# Tuning a nanobody against a FimD/PapC C-terminal domain

The target was a FimD/PapC C-terminal domain-containing protein from Morganellaceae, represented by this sequence: MLKGEKAFAIIRLADNSYPPFGSIISNAKGRELGIISDDGFAWLTGINPNEEIRVSWGAEQQCVAKLPNKIEPSNKILLLCEK

The starting binder was a 122-residue nanobody: QVQLVETGGGLVQAGGSLRLSCAASGNTSRIKRMGWYRQAPGKQRELVAAIISNGNAAYADSVQGRFTISRDNAKNAVYLQMNSLTPEDTAVYFCNAFVRAGSSLTIFEDYWGQGTQVTVSS

Predicted complex (target, then binder):
Amino acid sequence: MLKGEKAFAIIRLADNSYPPFGSIISNAKGRELGIISDDGFAWLTGINPNEEIRVSWGAEQQCVAKLPNKIEPSNKILLLCEK
Amino acid sequence: QVQLVETGGGLVQAGGSLRLSCAASGNTSRIKRMGWYRQAPGKQRELVAAIISNGNAAYADSVQGRFTISRDNAKNAVYLQMNSLTPEDTAVYFCNAFVRAGSSLTIFEDYWGQGTQVTVSS
Repeated sequence: MLKGEKAFAIIRLADNSYPPFGSIISNAKGRELGIISDDGFAWLTGINPNEEIRVSWGAEQQCVAKLPNKIEPSNKILLLCEK
Repeated sequence: QVQLVETGGGLVQAGGSLRLSCAASGNTSRIKRMGWYRQAPGKQRELVAAIISNGNAAYADSVQGRFTISRDNAKNAVYLQMNSLTPEDTAVYFCNAFVRAGSSLTIFEDYWGQGTQVTVSS
């Protein structure tokens, strides 16, 4: 079982758009943490503070974001995902 | 490297139900997401539902509440339970796997099944 915290996140790209519906979210070790739903929302599980995450929706279509230093499950985390 | 085999399509009356199955074989340890797309005549292929190994799932708005995707990790199989079907659900349904390419953590490939026809009559 992967240890870590859980939180809702909103993922945005630099142009204020969202990754496509169905994009996968992984940690640096490649483990799946969540999946993008409508409007960039994702339920993330197994996350840790300050951890890098990667959002992928194609062979060369991806971006990277960094989790905050404190994760509170009751709050949505806004993440800026950059190439 | 990954082969996907769909079953369960067919003809059903509006209001009815169907259950699609997809079994993955080959190098399945690198599958990161499985899902179902559909394509109706004259339309673009669209993602219907997708699921990752921890059970998190996402659904297209048009099927939310009527379709349920589930996964059997031991069998590397994914299922789509389709309830309350309408003629607008008529399409070829394709199983899809999003797979990590080789040893890379950042390169991904899509694999597709052959498709199974679902036809919903009024």

Residues are numbered sequentially along each chain, without an antibody scheme. All structures and changes in binding were computed, not measured.

The site spanned several target strands and their neighboring loops. Nonpolar Phe21, Ile24 and Ile35 lay alongside polar Thr45 and a charged loop carrying Arg31 and Glu32. The nanobody's CDR2 covered the stretch from Glu32 to Ile35, CDR1 and CDR3 met at Ile24, and the framework rested against Phe21.

## Round 1: Position 58

With aspartate in place of Ala58 in CDR2, predicted binding was sharply reduced. The alanine had nestled against the target's Phe21 and Ile35, while the variant could not be placed reliably. Burying a charge against these nonpolar groups was probably too costly, and the starting design stayed ahead.

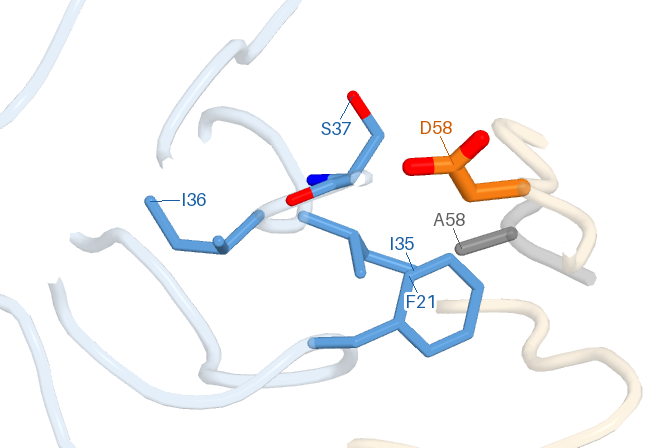
Aspartate in place of Ala58 near Phe21 and Ile35, with the old side chain gray, the new one orange and target residues blue. The close-ups each come from a single predicted structure, whose polar contacts are dashed; some don't hold up in repeat predictions, and the text doesn't count them.

## Round 2: Position 53

Tyrosine in place of Ser53 in CDR2 made a better predicted binder. Serine had hydrogen bonded to the target's Glu32, whereas tyrosine lay against both Arg31 and Glu32. A broad ring can cover the carbon stems of charged side chains, which may have been worth more than an exposed hydrogen bond. This became the best design so far.

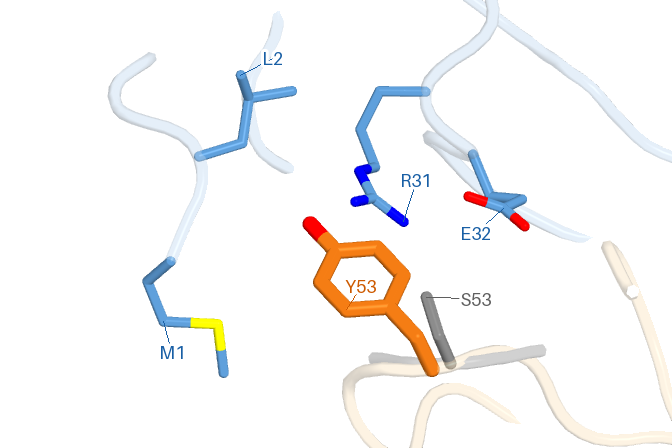
Tyrosine in place of Ser53, beside the target's Arg31 and Glu32.

## Round 3: Position 56

Glutamine in place of Asn56 in CDR2 left predicted binding essentially unchanged. The longer amide kept the hydrogen bond to the backbone of the target's Trp43. Gains and losses elsewhere may have balanced: the binder's Arg33 reached the target's Ile35, while its Lys32 lost a salt bridge to Glu32. Asparagine was retained.

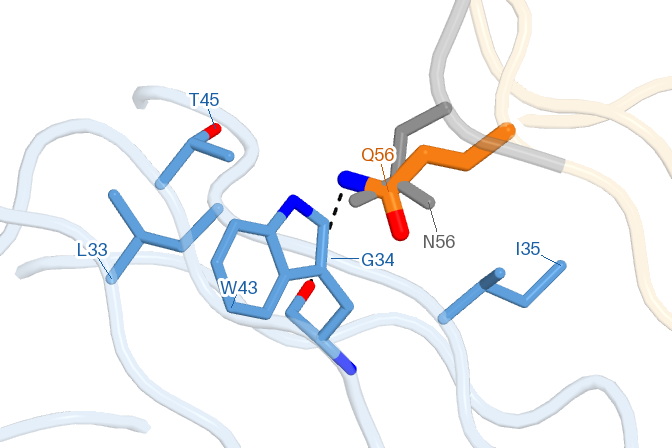
Glutamine in place of Asn56, near the target's Trp43 and Thr45.

## Round 4: Positions 51 and 107

Leucine in place of Ile51 in CDR2, together with proline in place of Ile107 in CDR3, gave a far poorer predicted binder. Ile51 had only grazed the target's Ile35, and Ile107 its Ala59 and Glu60, so contacts explain little about why no convincing complex emerged. Either swap might have distorted its loop, and both were dropped.

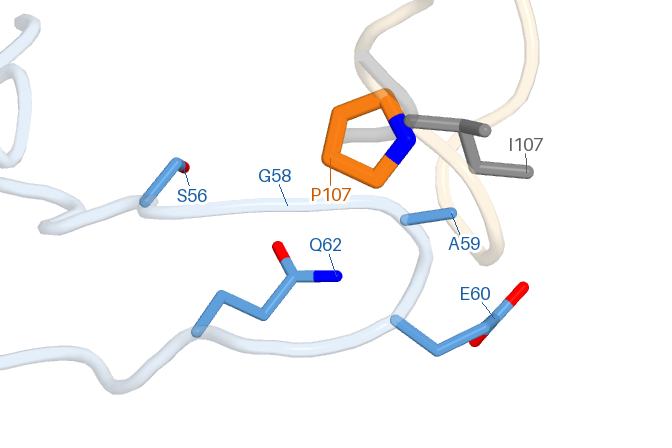
Proline in place of Ile107 near the target's Ala59 and Glu60, with the variant overlaid on the earlier pose.

## Round 5: Position 54

Predicted affinity decreased with valine in place of Asn54 in CDR2. Asparagine had touched the target's Met1 and hydrogen bonded to Thr45. Valine, lacking a polar group, merely brushed Glu32, and the binder's Tyr53 lost its packing against Arg31 and Glu32. Both losses probably mattered, and Asn54 stayed.

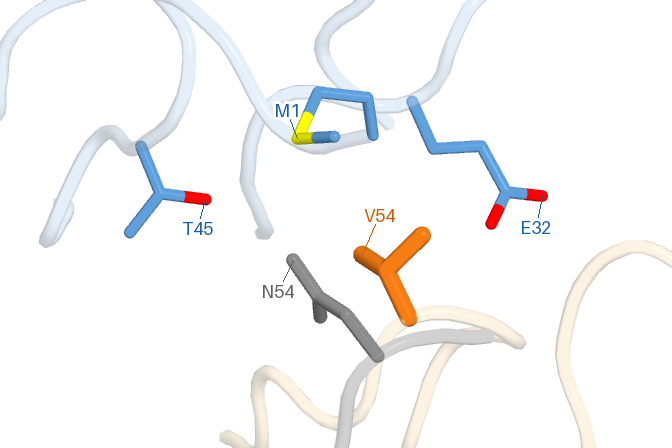
Valine in place of Asn54, with the target's Met1, Glu32 and Thr45.

## Round 6: Positions 33 and 53

Glutamine in place of Arg33 in CDR1 and valine in place of Tyr53 greatly reduced predicted binding. The arginine had hydrogen bonded to the backbone of the target's Gly22 and leaned on Ile24, while the tyrosine had covered Arg31 and Glu32. The variant had no dependable binding position, perhaps because both replacements were shorter. Their effects could not be separated, and neither was kept.

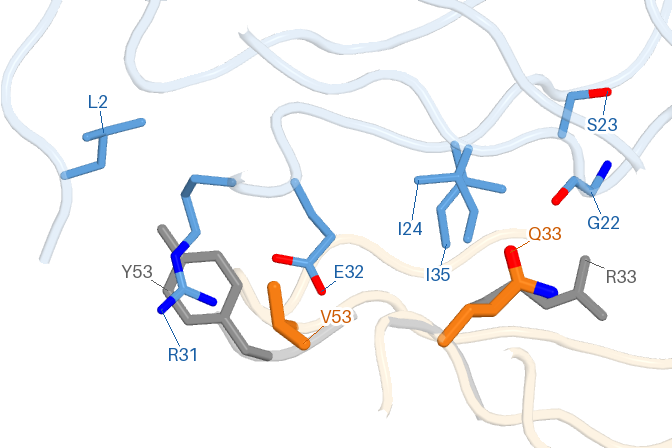
Glutamine in place of Arg33 and valine in place of Tyr53, overlaid on the earlier pose near the target's Gly22, Ile24, Arg31 and Glu32.

## Round 7: Position 56

Tyrosine in place of Asn56 caused a large decrease in predicted affinity. The amide had bonded to the backbone of the target's Trp43, but the tyrosine variant found no credible fit and was discarded. Since glutamine had been tolerated, this spot seemed to suit a slim amide better than a bulky ring.

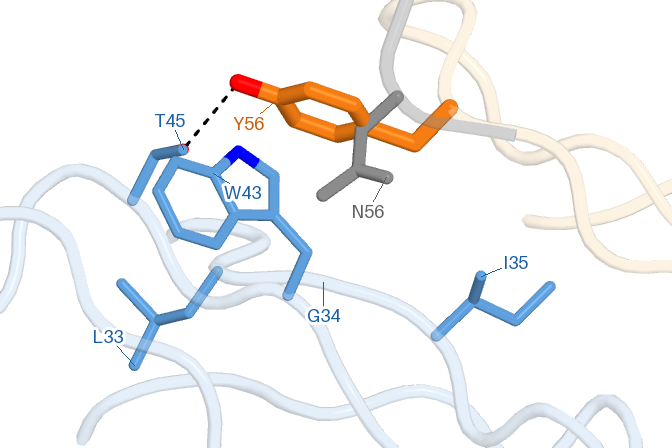
Tyrosine in place of Asn56, near the target's Gly34, Trp43 and Thr45.

## Round 8: Position 52

With valine in place of Ile52 in CDR2, the nanobody was a much poorer predicted binder. Isoleucine had fitted against the target's Glu32, Gly34 and Ile35, while the valine variant's placement was uncertain. Removing even one carbon may have loosened a close fit at the center of the interface. Ile52 remained.

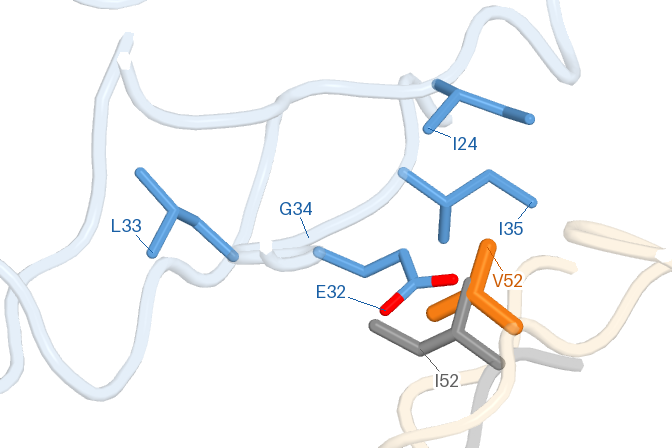
Valine in place of Ile52, facing the target's Glu32, Gly34 and Ile35.

## Round 9: Position 53

Glutamine in place of Tyr53 reduced predicted binding. A backbone hydrogen bond to the target's Glu32 replaced the ring's packing against Arg31 and Glu32, and the binder's Lys32 lost its salt bridge. As with serine, a polar contact seemed a poor substitute for the ring, so tyrosine stayed.

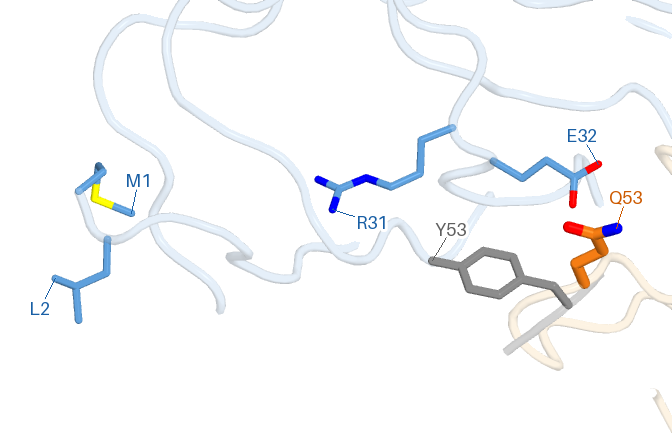
Glutamine in place of Tyr53, beside the target's Arg31 and Glu32.

## Round 10: Positions 105 and 106

Predicted affinity decreased steeply with glutamate in place of Leu105 and glutamine in place of Thr106, both in CDR3. Leucine had rested on the target's Lys29, and threonine on Arg54 and Gln62. Although glutamate might have paired with the lysine, no trustworthy complex was obtained. Either swap could have been responsible, and both were set aside.

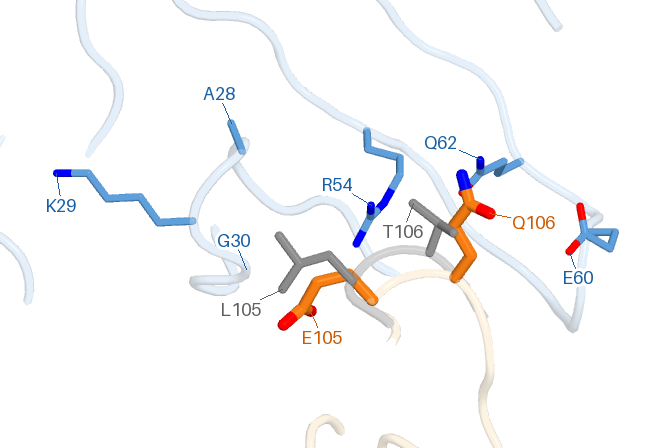
Glutamate in place of Leu105 and glutamine in place of Thr106, near the target's Lys29, Arg54 and Gln62.

## Round 11: Position 54

Arginine in place of Asn54 produced a far poorer predicted binder. It kept the hydrogen bond to the target's Thr45 and added others to the backbone of Glu32 and Thr45. However, it brought positive charge close to the target's Arg31, and the binder's Tyr53 again lost its packing. These costs apparently outweighed the extra bonds, and the swap was dropped.

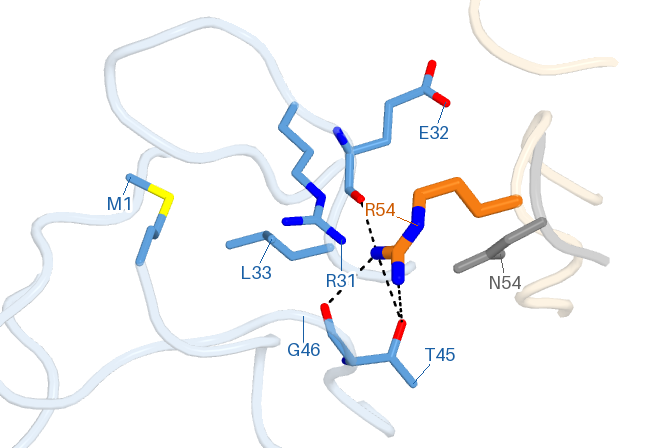
Arginine in place of Asn54, among the target's Arg31, Glu32 and Thr45.

## Round 12: Positions 53 and 108

Lysine in place of Tyr53, paired with glutamate in place of Phe108 in CDR3, decreased predicted affinity. Lysine made no lasting contact where tyrosine had covered the target's Arg31 and Glu32. Glutamate only skimmed Ser56, on which phenylalanine had rested, and the binder's Thr106 lost its packing against Arg54 and Gln62. Either lost ring could have contributed, and both aromatics stayed.

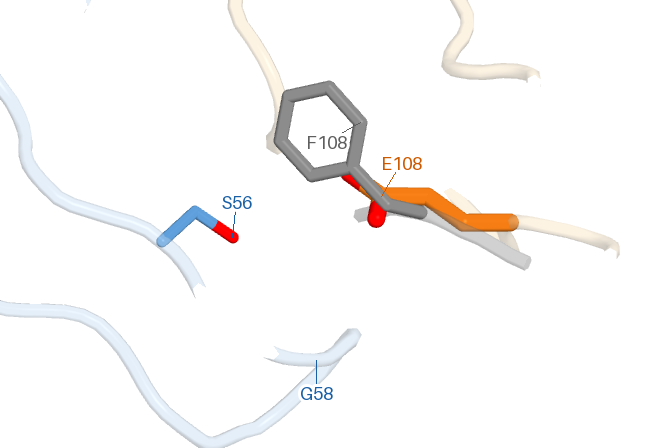
Glutamate in place of Phe108, near the target's Ser56 and Gly58.

## Round 13: Position 52

Predicted binding was greatly reduced by leucine in place of Ile52. Leucine still met the target's Glu32, Gly34 and Ile35, and even reached Ile24. Yet the binder's Tyr53 lost its packing, and its Lys32 lost a hydrogen bond to the backbone of the target's Gly30. Taken with valine, this suggested that isoleucine's exact shape helped seat its neighbors, and it was retained.

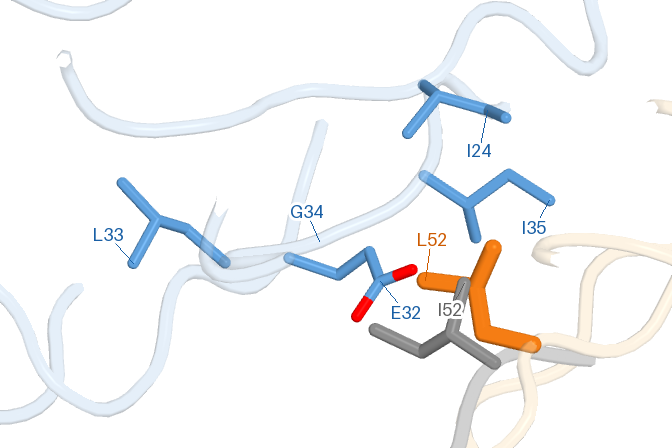
Leucine in place of Ile52, with the target's Ile24, Glu32, Gly34 and Ile35.

## Round 14: Position 98

Leucine in place of Phe98 in CDR3 improved predicted binding. Phenylalanine had touched the target's Ile24, Trp57 and Gly58, and leucine kept only Ile24. Elsewhere, the binder's Arg33 reached Ile35, its Ile52 traded Gly34 for Leu33, and its Asn56 gained a hydrogen bond to Thr45. The smaller side chain may have let the nanobody settle more comfortably. This became the best design so far.

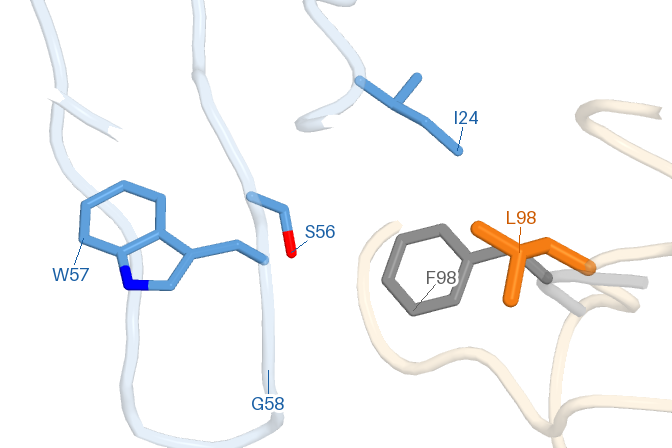
Leucine in place of Phe98, near the target's Ile24, Trp57 and Gly58.

## Round 15: Positions 59 and 98

Predicted affinity increased with arginine in place of Tyr59 in CDR2 and arginine in place of Leu98. Arg98 still lay against the target's Ile24. Arg59 lightly touched Phe21 and Asp38, much as tyrosine had touched Phe21 and Ser37. Attraction to the acidic Asp38 may have helped, but no new salt bridge appeared, and the contacts did not explain the gain or credit either swap. Both entered the best design so far.

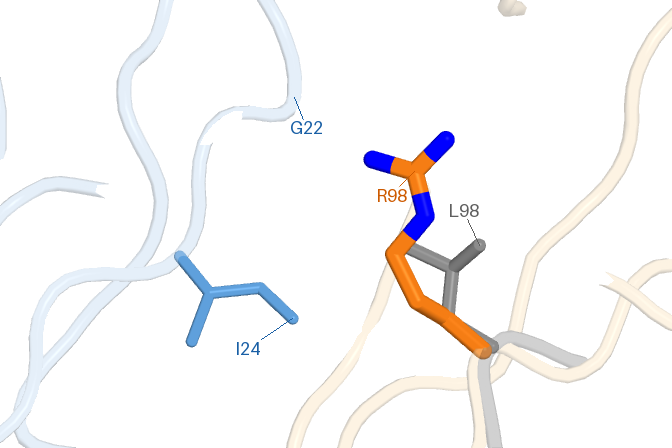
Arginine in place of Leu98, beside the target's Gly22 and Ile24.

## Round 16: Positions 56 and 58

Histidine in place of Asn56 and threonine in place of Ala58 made a much poorer predicted binder. Histidine preserved the hydrogen bonds to the target's Leu33, Trp43 and Thr45, while threonine kept contact with Ile35 and added a hydrogen bond to Ser37. However, the binder's Tyr53 lost its packing and its Lys32 lost the salt bridge. The combined bulk may have shifted CDR2, and neither swap was kept.

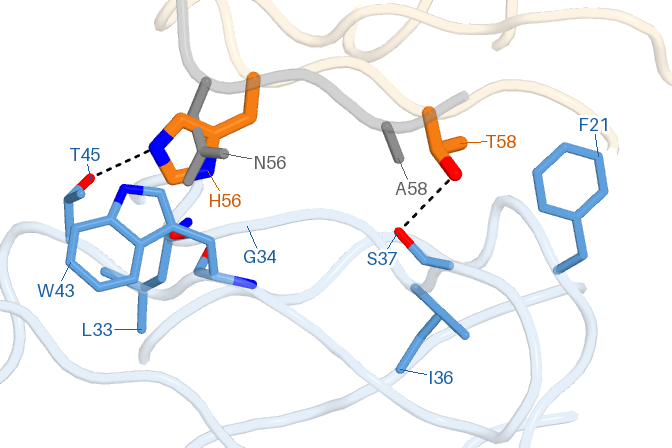
Histidine in place of Asn56 and threonine in place of Ala58, near the target's Leu33, Ser37, Trp43 and Thr45.

## The final design

The best design overall came from round 15 and carried Tyr53, Arg59 and Arg98. It was a far better predicted binder than the starting nanobody, with a confidently modelled interface.

Its sequence was: QVQLVETGGGLVQAGGSLRLSCAASGNTSRIKRMGWYRQAPGKQRELVAAIIYNGNAARADSVQGRFTISRDNAKNAVYLQMNSLTPEDTAVYFCNARVRAGSSLTIFEDYWGQGTQVTVSS

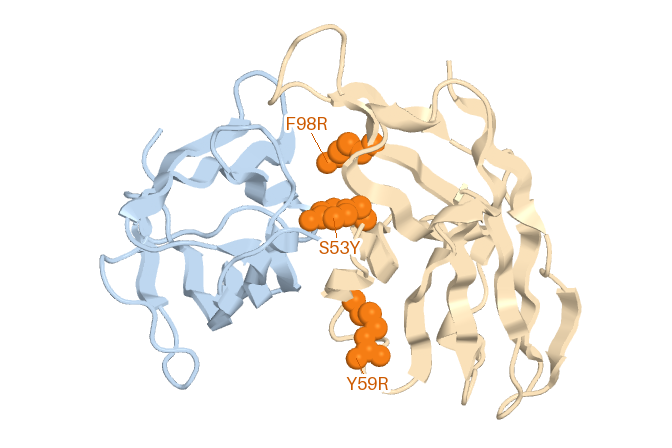
The final complex, with the target pale blue, the binder pale orange and side chains that differ from the start as orange spheres.

## What this target wants

The predictions favored a closely fitted CDR2. That meant isoleucine at binder position 52 against the target's Glu32 to Ile35, tyrosine at 53 over Arg31 and Glu32, and a small alanine at 58 beside Ile35. Amides suited the polar contacts, with asparagine at 54 bonding to Thr45 and asparagine or glutamine at 56 bonding to the Trp43 backbone.

At binder position 98, leucine was preferred to phenylalanine against the target's Ile24, and arginines at 59 and 98 did better still as a pair. The binder's Lys32, Arg33, Leu105, Thr106 and Phe108 supplied surrounding contacts, and its framework covered the target's Phe21, though none of these was tested alone.

The predictions argued against aspartate at 58, a bulky ring at 56, valine or arginine at 54, and even conservative swaps at 52. Extra hydrogen bonds were no guarantee of improvement: every variant in which Tyr53 was seen to lose its packing on both Arg31 and Glu32 was a poorer predicted binder.